Q: What is the target?

A: It is a DinB family protein from Bacillaceae, possibly a single domain of it. The binder is a 91-residue minibinder.

Target sequence: MDRAVWKLAEDVRGYTLDILDSIPEELTDVVPEGFNNSVRWNAGHILLDQYLWFYHKIDDSMPLAEIAPFFSYGSSPRDWTEDNQPPSIGEIKRLLKEQIPFLKETFAARFDERLNEESEHGIRTIGDVIPRTIYHEGLHTGTLISLRKKLLDQ

Starting binder: SDYEDEKLKKVAYDFFLEEAEFFGVSPDEIKNAEDVIKFYANVVKERRKEIPLSDSGLSLYENLLILVVEYLGFDEDEEKALEKFEKELEK

Folding the sequences together gives this model.
Amino acid sequence: MDRAVWKLAEDVRGYTLDILDSIPEELTDVVPEGFNNSVRWNAGHILLDQYLWFYHKIDDSMPLAEIAPFFSYGSSPRDWTEDNQPPSIGEIKRLLKEQIPFLKETFAARFDERLNEESEHGIRTIGDVIPRTIYHEGLHTGTLISLRKKLLDQ
Amino acid sequence: SDYEDEKLKKVAYDFFLEEAEFFGVSPDEIKNAEDVIKFYANVVKERRKEIPLSDSGLSLYENLLILVVEYLGFDEDEEKALEKFEKELEK
């Protein structure tokens, strides 16, 4: 019944949360030397990027579109101000926990639905998107592990 | 589906290559299912030293193990592979 692709997506997300839970909250806004972004930025980027992969070539309105300015590729936590802050690390973790179940419920019956235009690498349907998102989250877990190591080492 | 499954195996293999590079293991050293099993048992053992793995975090590595064994065309029963993996973790 459950597709292997959803199981792997759920497991990668669980691993992401394991990493995030292992990082003291007070370090999540630190940008250490050699890194461009913080833990909170990377967690938010994983959240945003997952929605972008599903929504950018379909007509549905993307959830949480308002977070994009904070976490888009090319943005920086150095640009966040007291009056314009992204969600807290705690809220991002909650949203990450809720995201995969939401996507599974929303898109499980829509795997064969074609995208408005073909993505690179032969991605033609919503079902083709999911393995790509797993790969991208996996890359970000590597960044998170390296960042964690740097932060804990000082 | 078959298309979906082939993409997933490729994703798992790409993860394997990144993890192998991190641990200094050449893909050429991986010659059978037992080698994949031992590799991932070592990865989990090392990761657990610093990052507590949830059931989902452990399940990730179990699934990657199976998918990589399948991607490389090694002949190993899934249940048997997972039994060997558990034994390696206990060493």

Q: Where is the site?

A: It is mostly helical, spanning the target's Ala4 to Ser22 and Pro131 to Arg148, and mixes hydrophobic and charged side chains. All structures and outcomes here are computed, and no measurement has confirmed whether a change helps or hurts binding.

Q: How does the first trial, E4I+E50Q, compare with the starting design as the reference?

A: It ranks lower. In the binder, loop residue Glu4 loses its salt bridge to target Arg3 on becoming isoleucine, and Glu50 in helix 2 loses one to target Arg148, keeping only a backbone hydrogen bond. Removing two charge pairs plausibly explains the drop.

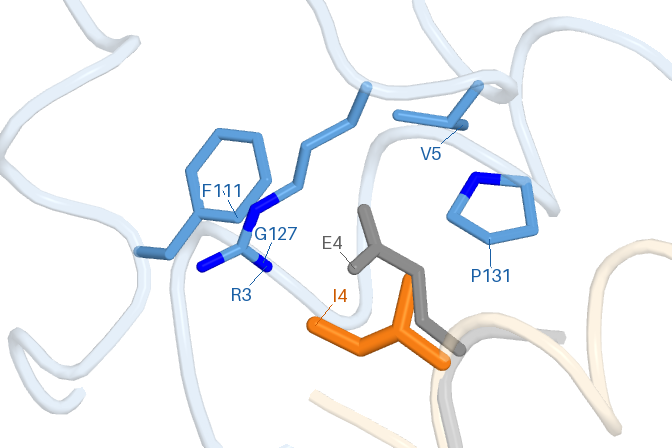
E4I near target Arg3, Val5 and Phe111, with the old side chain gray, the new one orange and target residues blue. Here and below, any dashes link polar atoms that lie close in one sampled model; some don't hold up in repeat predictions, and the text doesn't count them.

Q: What does L8Y+E50R do?

A: It is predicted to weaken binding greatly, and no reliable pose emerges. Binder Leu8 in helix 1 normally nestles against target Ala4, Val5 and Leu8, where tyrosine may be too bulky. The binder's new Arg50 could also repel target Arg148.

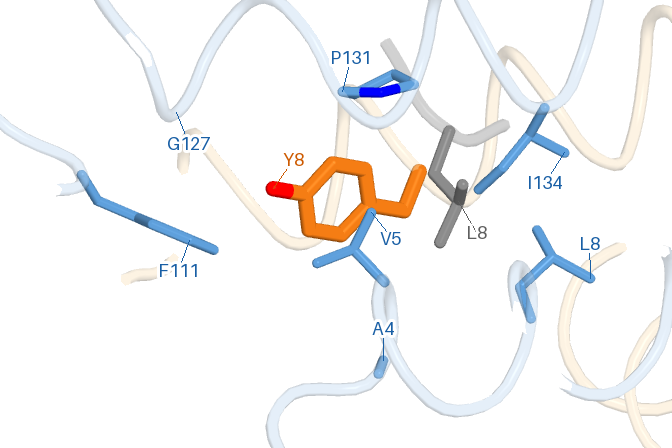
L8Y beside target Ala4, Val5 and Leu8.

Q: And D14Y+E50I?

A: Predicted affinity is lower. The binder's Tyr14, in helix 1, lies against target Tyr135 as aspartate did. Its Ile50 keeps the backbone bond to target Arg148 but cannot form the salt bridge, a possible cause.

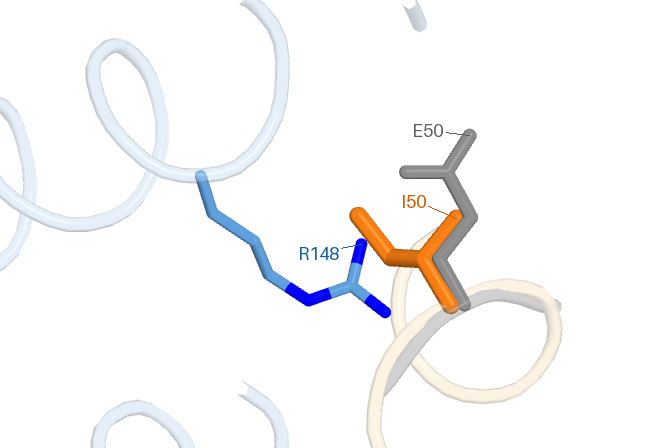
E50I beside target Arg148.

Q: How does E18Q+G57S fare?

A: It ranks higher and becomes the reference. Binder Glu18 in helix 1 only grazed target Tyr135 and Leu139, whereas glutamine's amide, which can donate a hydrogen bond, bonds to the backbone of target Gly138. In helix 3, binder Gly57 made little contact; serine rests on target Tyr15 and hydrogen-bonds to target Asp18. Binder Phe22 also gains target Ile145, while binder Glu4 leaves target Phe111. Either change could account for the gain.

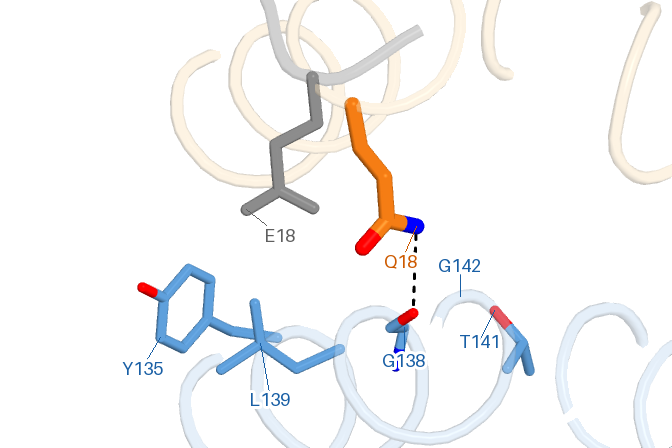
E18Q near target Tyr135, Gly138 and Leu139.

Q: What about L8I+I51V?

A: This is a much poorer predicted binder. The binder's Ile8 trades target Ala4 for target Leu8. In the loop after helix 2, binder Ile51 lay against target Asp18, Ile19, Ser22 and Arg148, and the shorter valine misses Ile19. Binder Ser57 also loses target Tyr15. Side-chain shape seems to matter even among similar hydrophobic residues.

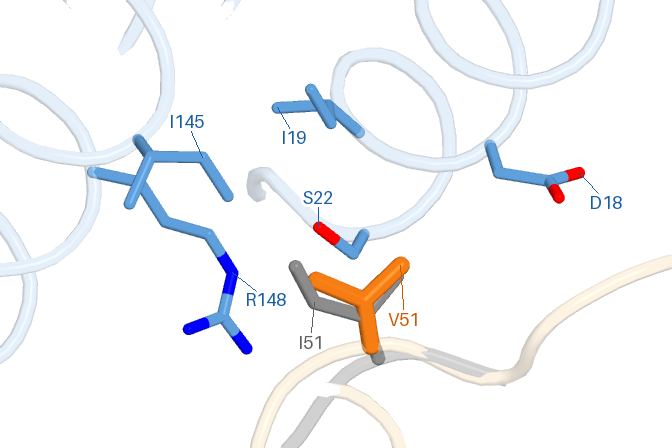
I51V among target Asp18, Ile19, Ser22 and Arg148.

Q: What happens with D2S+D14F?

A: Predicted affinity is higher, so both changes join the reference. Binder position 2 has no lasting target contact either way. Binder Phe14 meets target Tyr135 with an aromatic ring in place of a carboxylate, and binder Ser56 gains contact with target Gly14. Ring packing is a plausible but unisolated cause; the similar Tyr14 may have been masked by E50I.

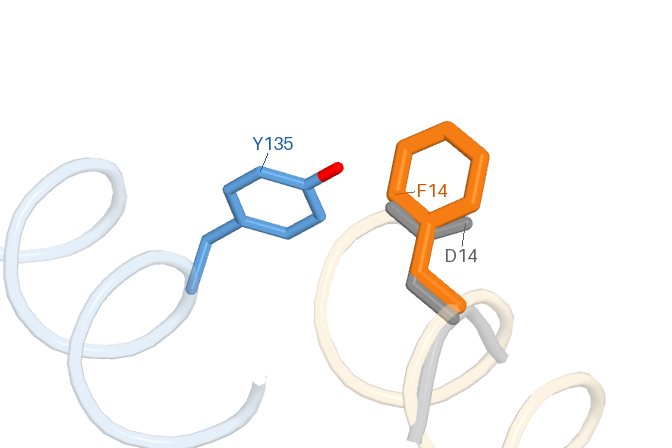
D14F beside target Tyr135.

Q: How about F15V+S56D?

A: It is far less likely to bind, by the model, and has no dependable pose. Binder Phe15 in helix 1 had reached target Val12, Ile134 and Gly138, a span valine may be too short to cover. In helix 3, the binder's Asp56 brings negative charge near an acidic stretch of the target.

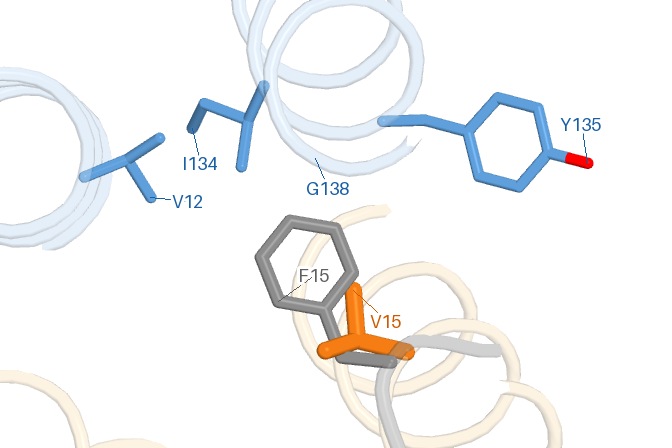
F15V near target Val12, Ile134 and Gly138.

Q: What comes of S2Y+S54V?

A: It ranks far lower, with its placement uncertain. Binder Ser2 had no stable contact, but loop residue Ser54 hydrogen-bonded to target Asp18 through both backbone and side chain. Valine lacks the hydroxyl, making S54V the likelier cause.

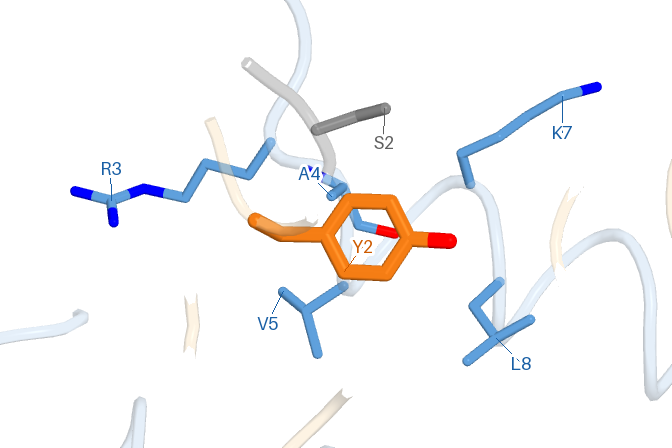
S2Y, laid onto the earlier design's pose, near target Arg3, Ala4 and Val5.

Q: And Q18K+R47L?

A: Predicted affinity is much lower. The binder's Lys18 touches target Leu139 and gives up the bond to target Gly138. In helix 2, binder Arg47 had hydrogen-bonded to target Tyr15 and leaned on target Ile145; leucine merely touches Tyr15. Binder Leu53 loses that tyrosine too. The two missing hydrogen bonds may both matter.

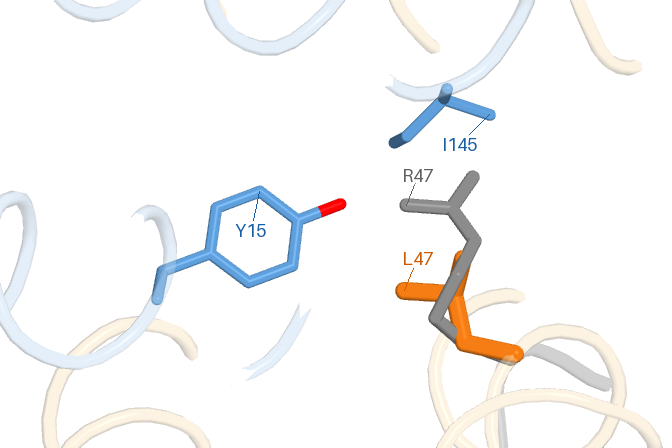
R47L near target Tyr15 and Ile145.

Q: What does S57P+S59T do?

A: It is predicted to weaken binding sharply, leaving no trustworthy pose. Proline cannot reproduce binder Ser57's hydrogen bond to target Asp18 and may distort helix 3. Threonine keeps a hydroxyl, but its methyl might crowd the spot where binder Ser59 bonded to target Lys7 and Asp11.

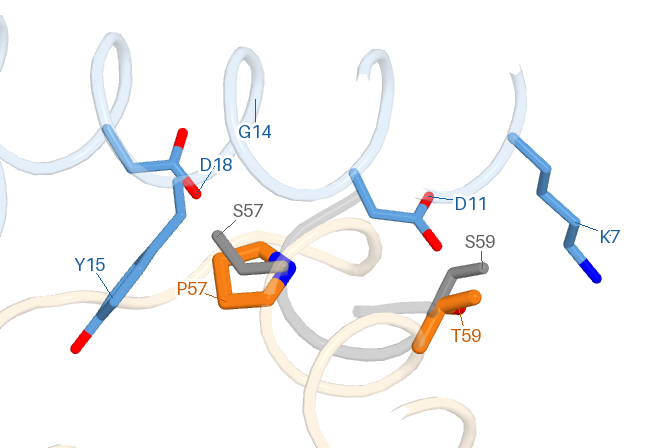
S57P+S59T near target Lys7, Asp11, Tyr15 and Asp18.

Q: How does S1W+F14I compare?

A: It is a poorer predicted binder. Binder position 1 still makes no consistent contact, Ile14 still touches target Tyr135, and binder Lys7 even gains a bond to target His121's backbone. These contacts don't explain the drop, though a flat ring may suit the tyrosine better.

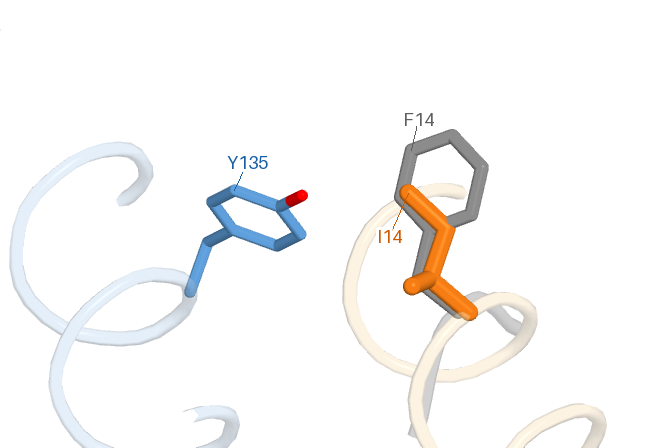
F14I beside target Tyr135.

Q: What about E50T+N63Q?

A: It ranks about the same, and the reference stays. The binder's Thr50 keeps the backbone bond to target Arg148 and replaces the salt bridge with a hydrogen bond. In helix 3, its Gln63 retains asparagine's bond to target Asp11 and also reaches target Lys7 and Leu8, while binder Ser56 loses target Gly14. A side-chain bond to Arg148, which Gln50 and Ile50 lacked, may suffice, or Gln63 may offset a loss.

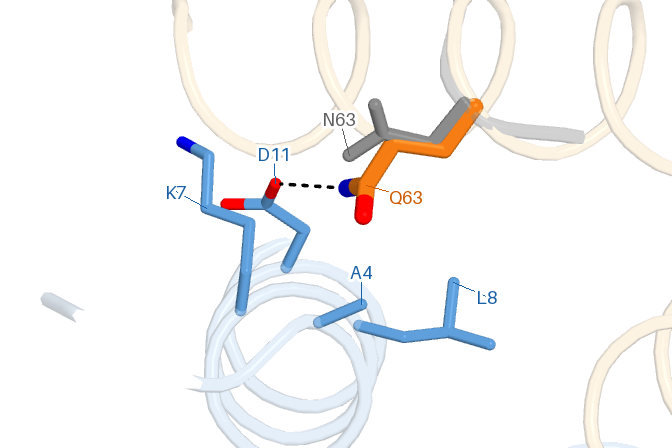
N63Q near target Lys7, Leu8 and Asp11.

Q: And Y3G+V11L?

A: This pair is less likely to bind, by the model. Binder position 3 has no persistent contact before or after. In helix 1, binder Val11 sat against target Pro131, Ile134 and Tyr135; leucine exchanges Pro131 for target Leu8. Binder Lys7 also loses Pro131, and binder Asn63 its bond to target Asp11, suggesting that the larger side chain shifts the fit.

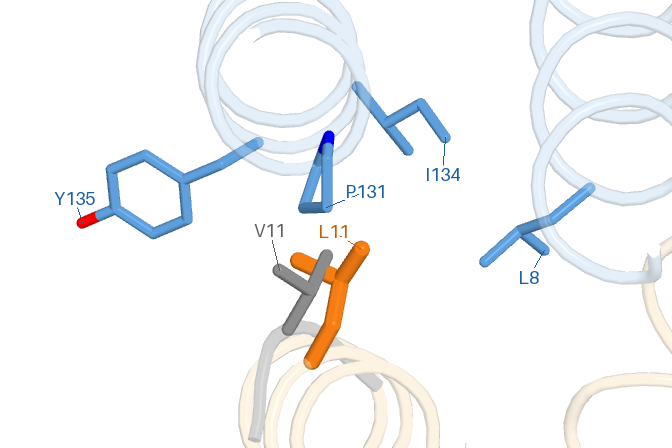
V11L among target Leu8, Pro131, Ile134 and Tyr135.

Q: What follows from F15T+S56N?

A: It ranks far lower. The binder's Thr15 loses all of phenylalanine's contacts and just brushes target Tyr135, and binder Gln18 loses its bond to target Gly138. Binder Asn56 keeps target Gly14 and adds a bond to target Asp11, so the short residue at 15 is the likelier problem.

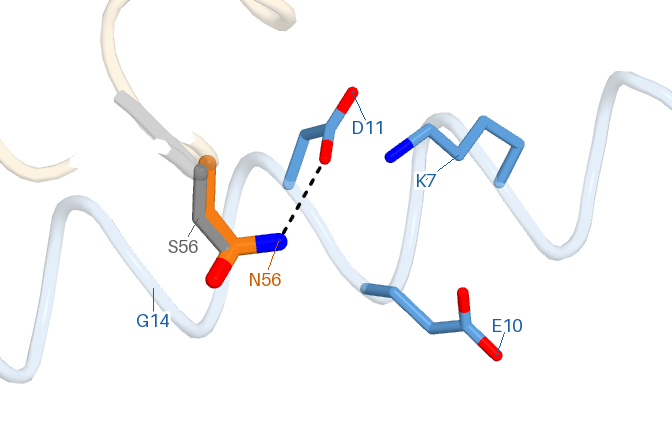
S56N near target Asp11 and Gly14.

Q: How does V11M+I51N fare?

A: It is a far poorer predicted binder, and its pose is unresolved. Methionine may overfill binder Val11's space by target Pro131, while asparagine puts a polar group where binder Ile51 met target Ile19.

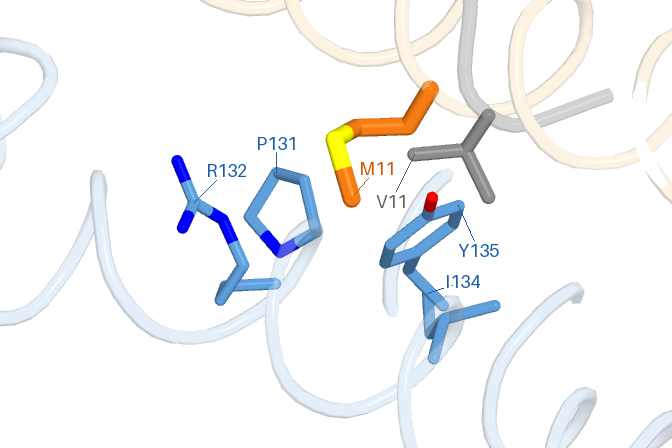
V11M near target Pro131, Ile134 and Tyr135.

Q: What about R47K+N63P?

A: Predicted affinity is far lower, with no credible pose. Lysine keeps binder Arg47's charge but may not reach target Tyr15 in the same way. Proline removes the amide that bonded binder Asn63 to target Asp11 and could kink helix 3, so lysine's share is unclear.

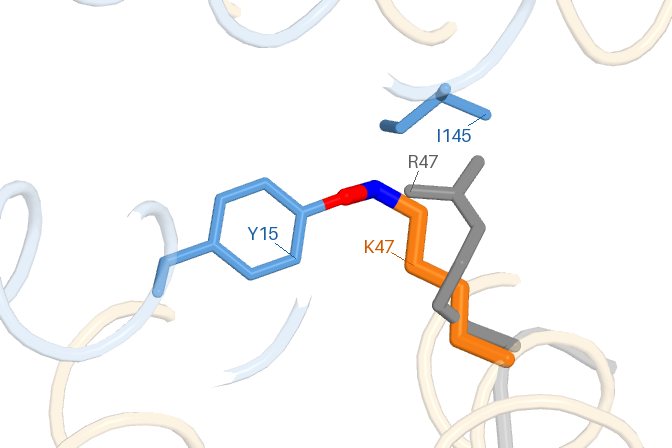
R47K near target Tyr15 and Ile145.

Q: And F15R+L67N?

A: Predicted binding is essentially unchanged, so neither change is kept. The binder's Arg15 still covers target Gly138 and hydrogen-bonds to target Ile134's backbone, while binder Gln18 swaps its Gly138 bond for contact with target Tyr135. In helix 3, position 67 loses only a glancing contact with target Leu8. Reach may matter more than aromaticity at binder position 15.

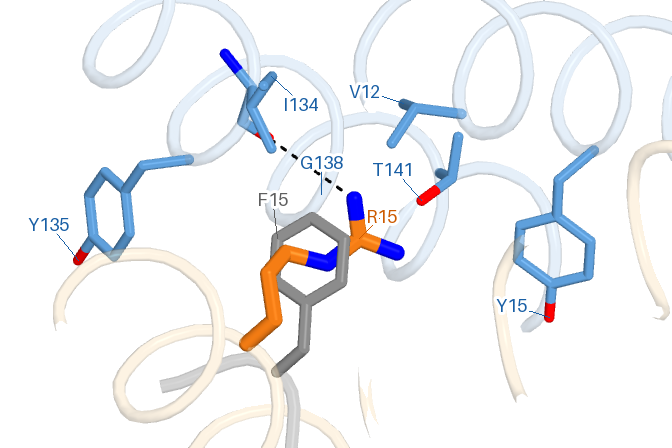
F15R near target Val12, Ile134 and Gly138.

Q: What does R47Y+I51Y do?

A: It is much less likely to bind, by the model. The binder's Tyr47 keeps target Ile145 but loses the hydrogen bond to target Tyr15, its Tyr51 misses target Ile19, and binder Leu53 loses Tyr15. Two rigid rings may fit this space poorly.

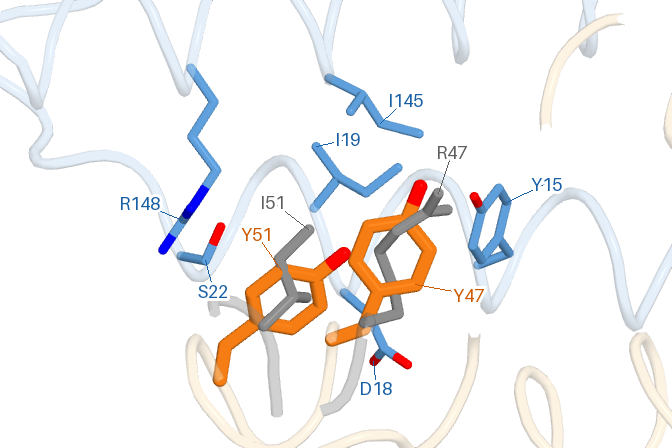
R47Y+I51Y near target Tyr15, Ile19, Ile145 and Arg148.

Q: Which design is best overall?

A: The one carrying D2S+D14F+E18Q+G57S. It ranks far higher than the start, and its interface is predicted with confidence.

Final binder: SSYEDEKLKKVAYFFFLQEAEFFGVSPDEIKNAEDVIKFYANVVKERRKEIPLSDSSLSLYENLLILVVEYLGFDEDEEKALEKFEKELEK

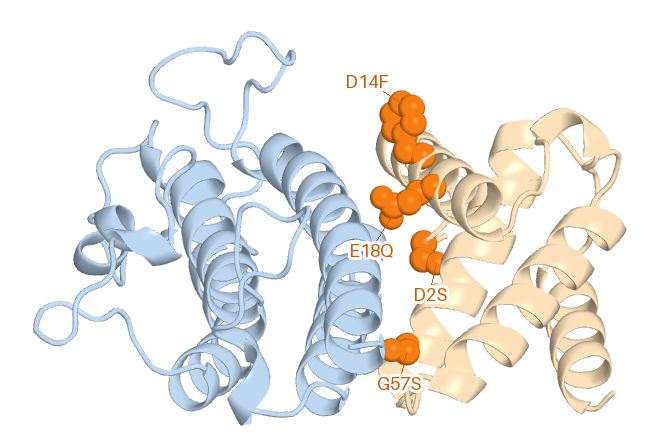
The final complex, with the target pale blue, the binder pale orange and side chains that differ from the start as orange spheres.

Q: What does this target want from a binder?

A: Every trial paired two changes, so preferences at single positions are inferences. Along binder helix 1, the predictions favor a hydrophobic face against the target's Ala4, Val5 and Pro131 to Gly138: Leu8, a compact Val11, Phe14 on target Tyr135, and a long side chain at 15, phenylalanine or perhaps arginine. Binder Gln18 adds a bond to the target's backbone.

Around target Tyr15, they favor the binder's hydrogen-bonding Arg47 and Tyr61, with Leu53 and Leu60 alongside, and its Ile51 reaching target Ile19. The target's charged residues appear to want polar partners: binder Ser54 and Ser57 for Asp18, Ser59 and an amide at 63 for Asp11, and glutamate or possibly threonine at 50 for Arg148.

In the binder, the predictions argue against extra bulk at 8 or 11, short branched residues at 15, replacing Arg47 or Ile51, losing the hydroxyl at 54, and proline in helix 3.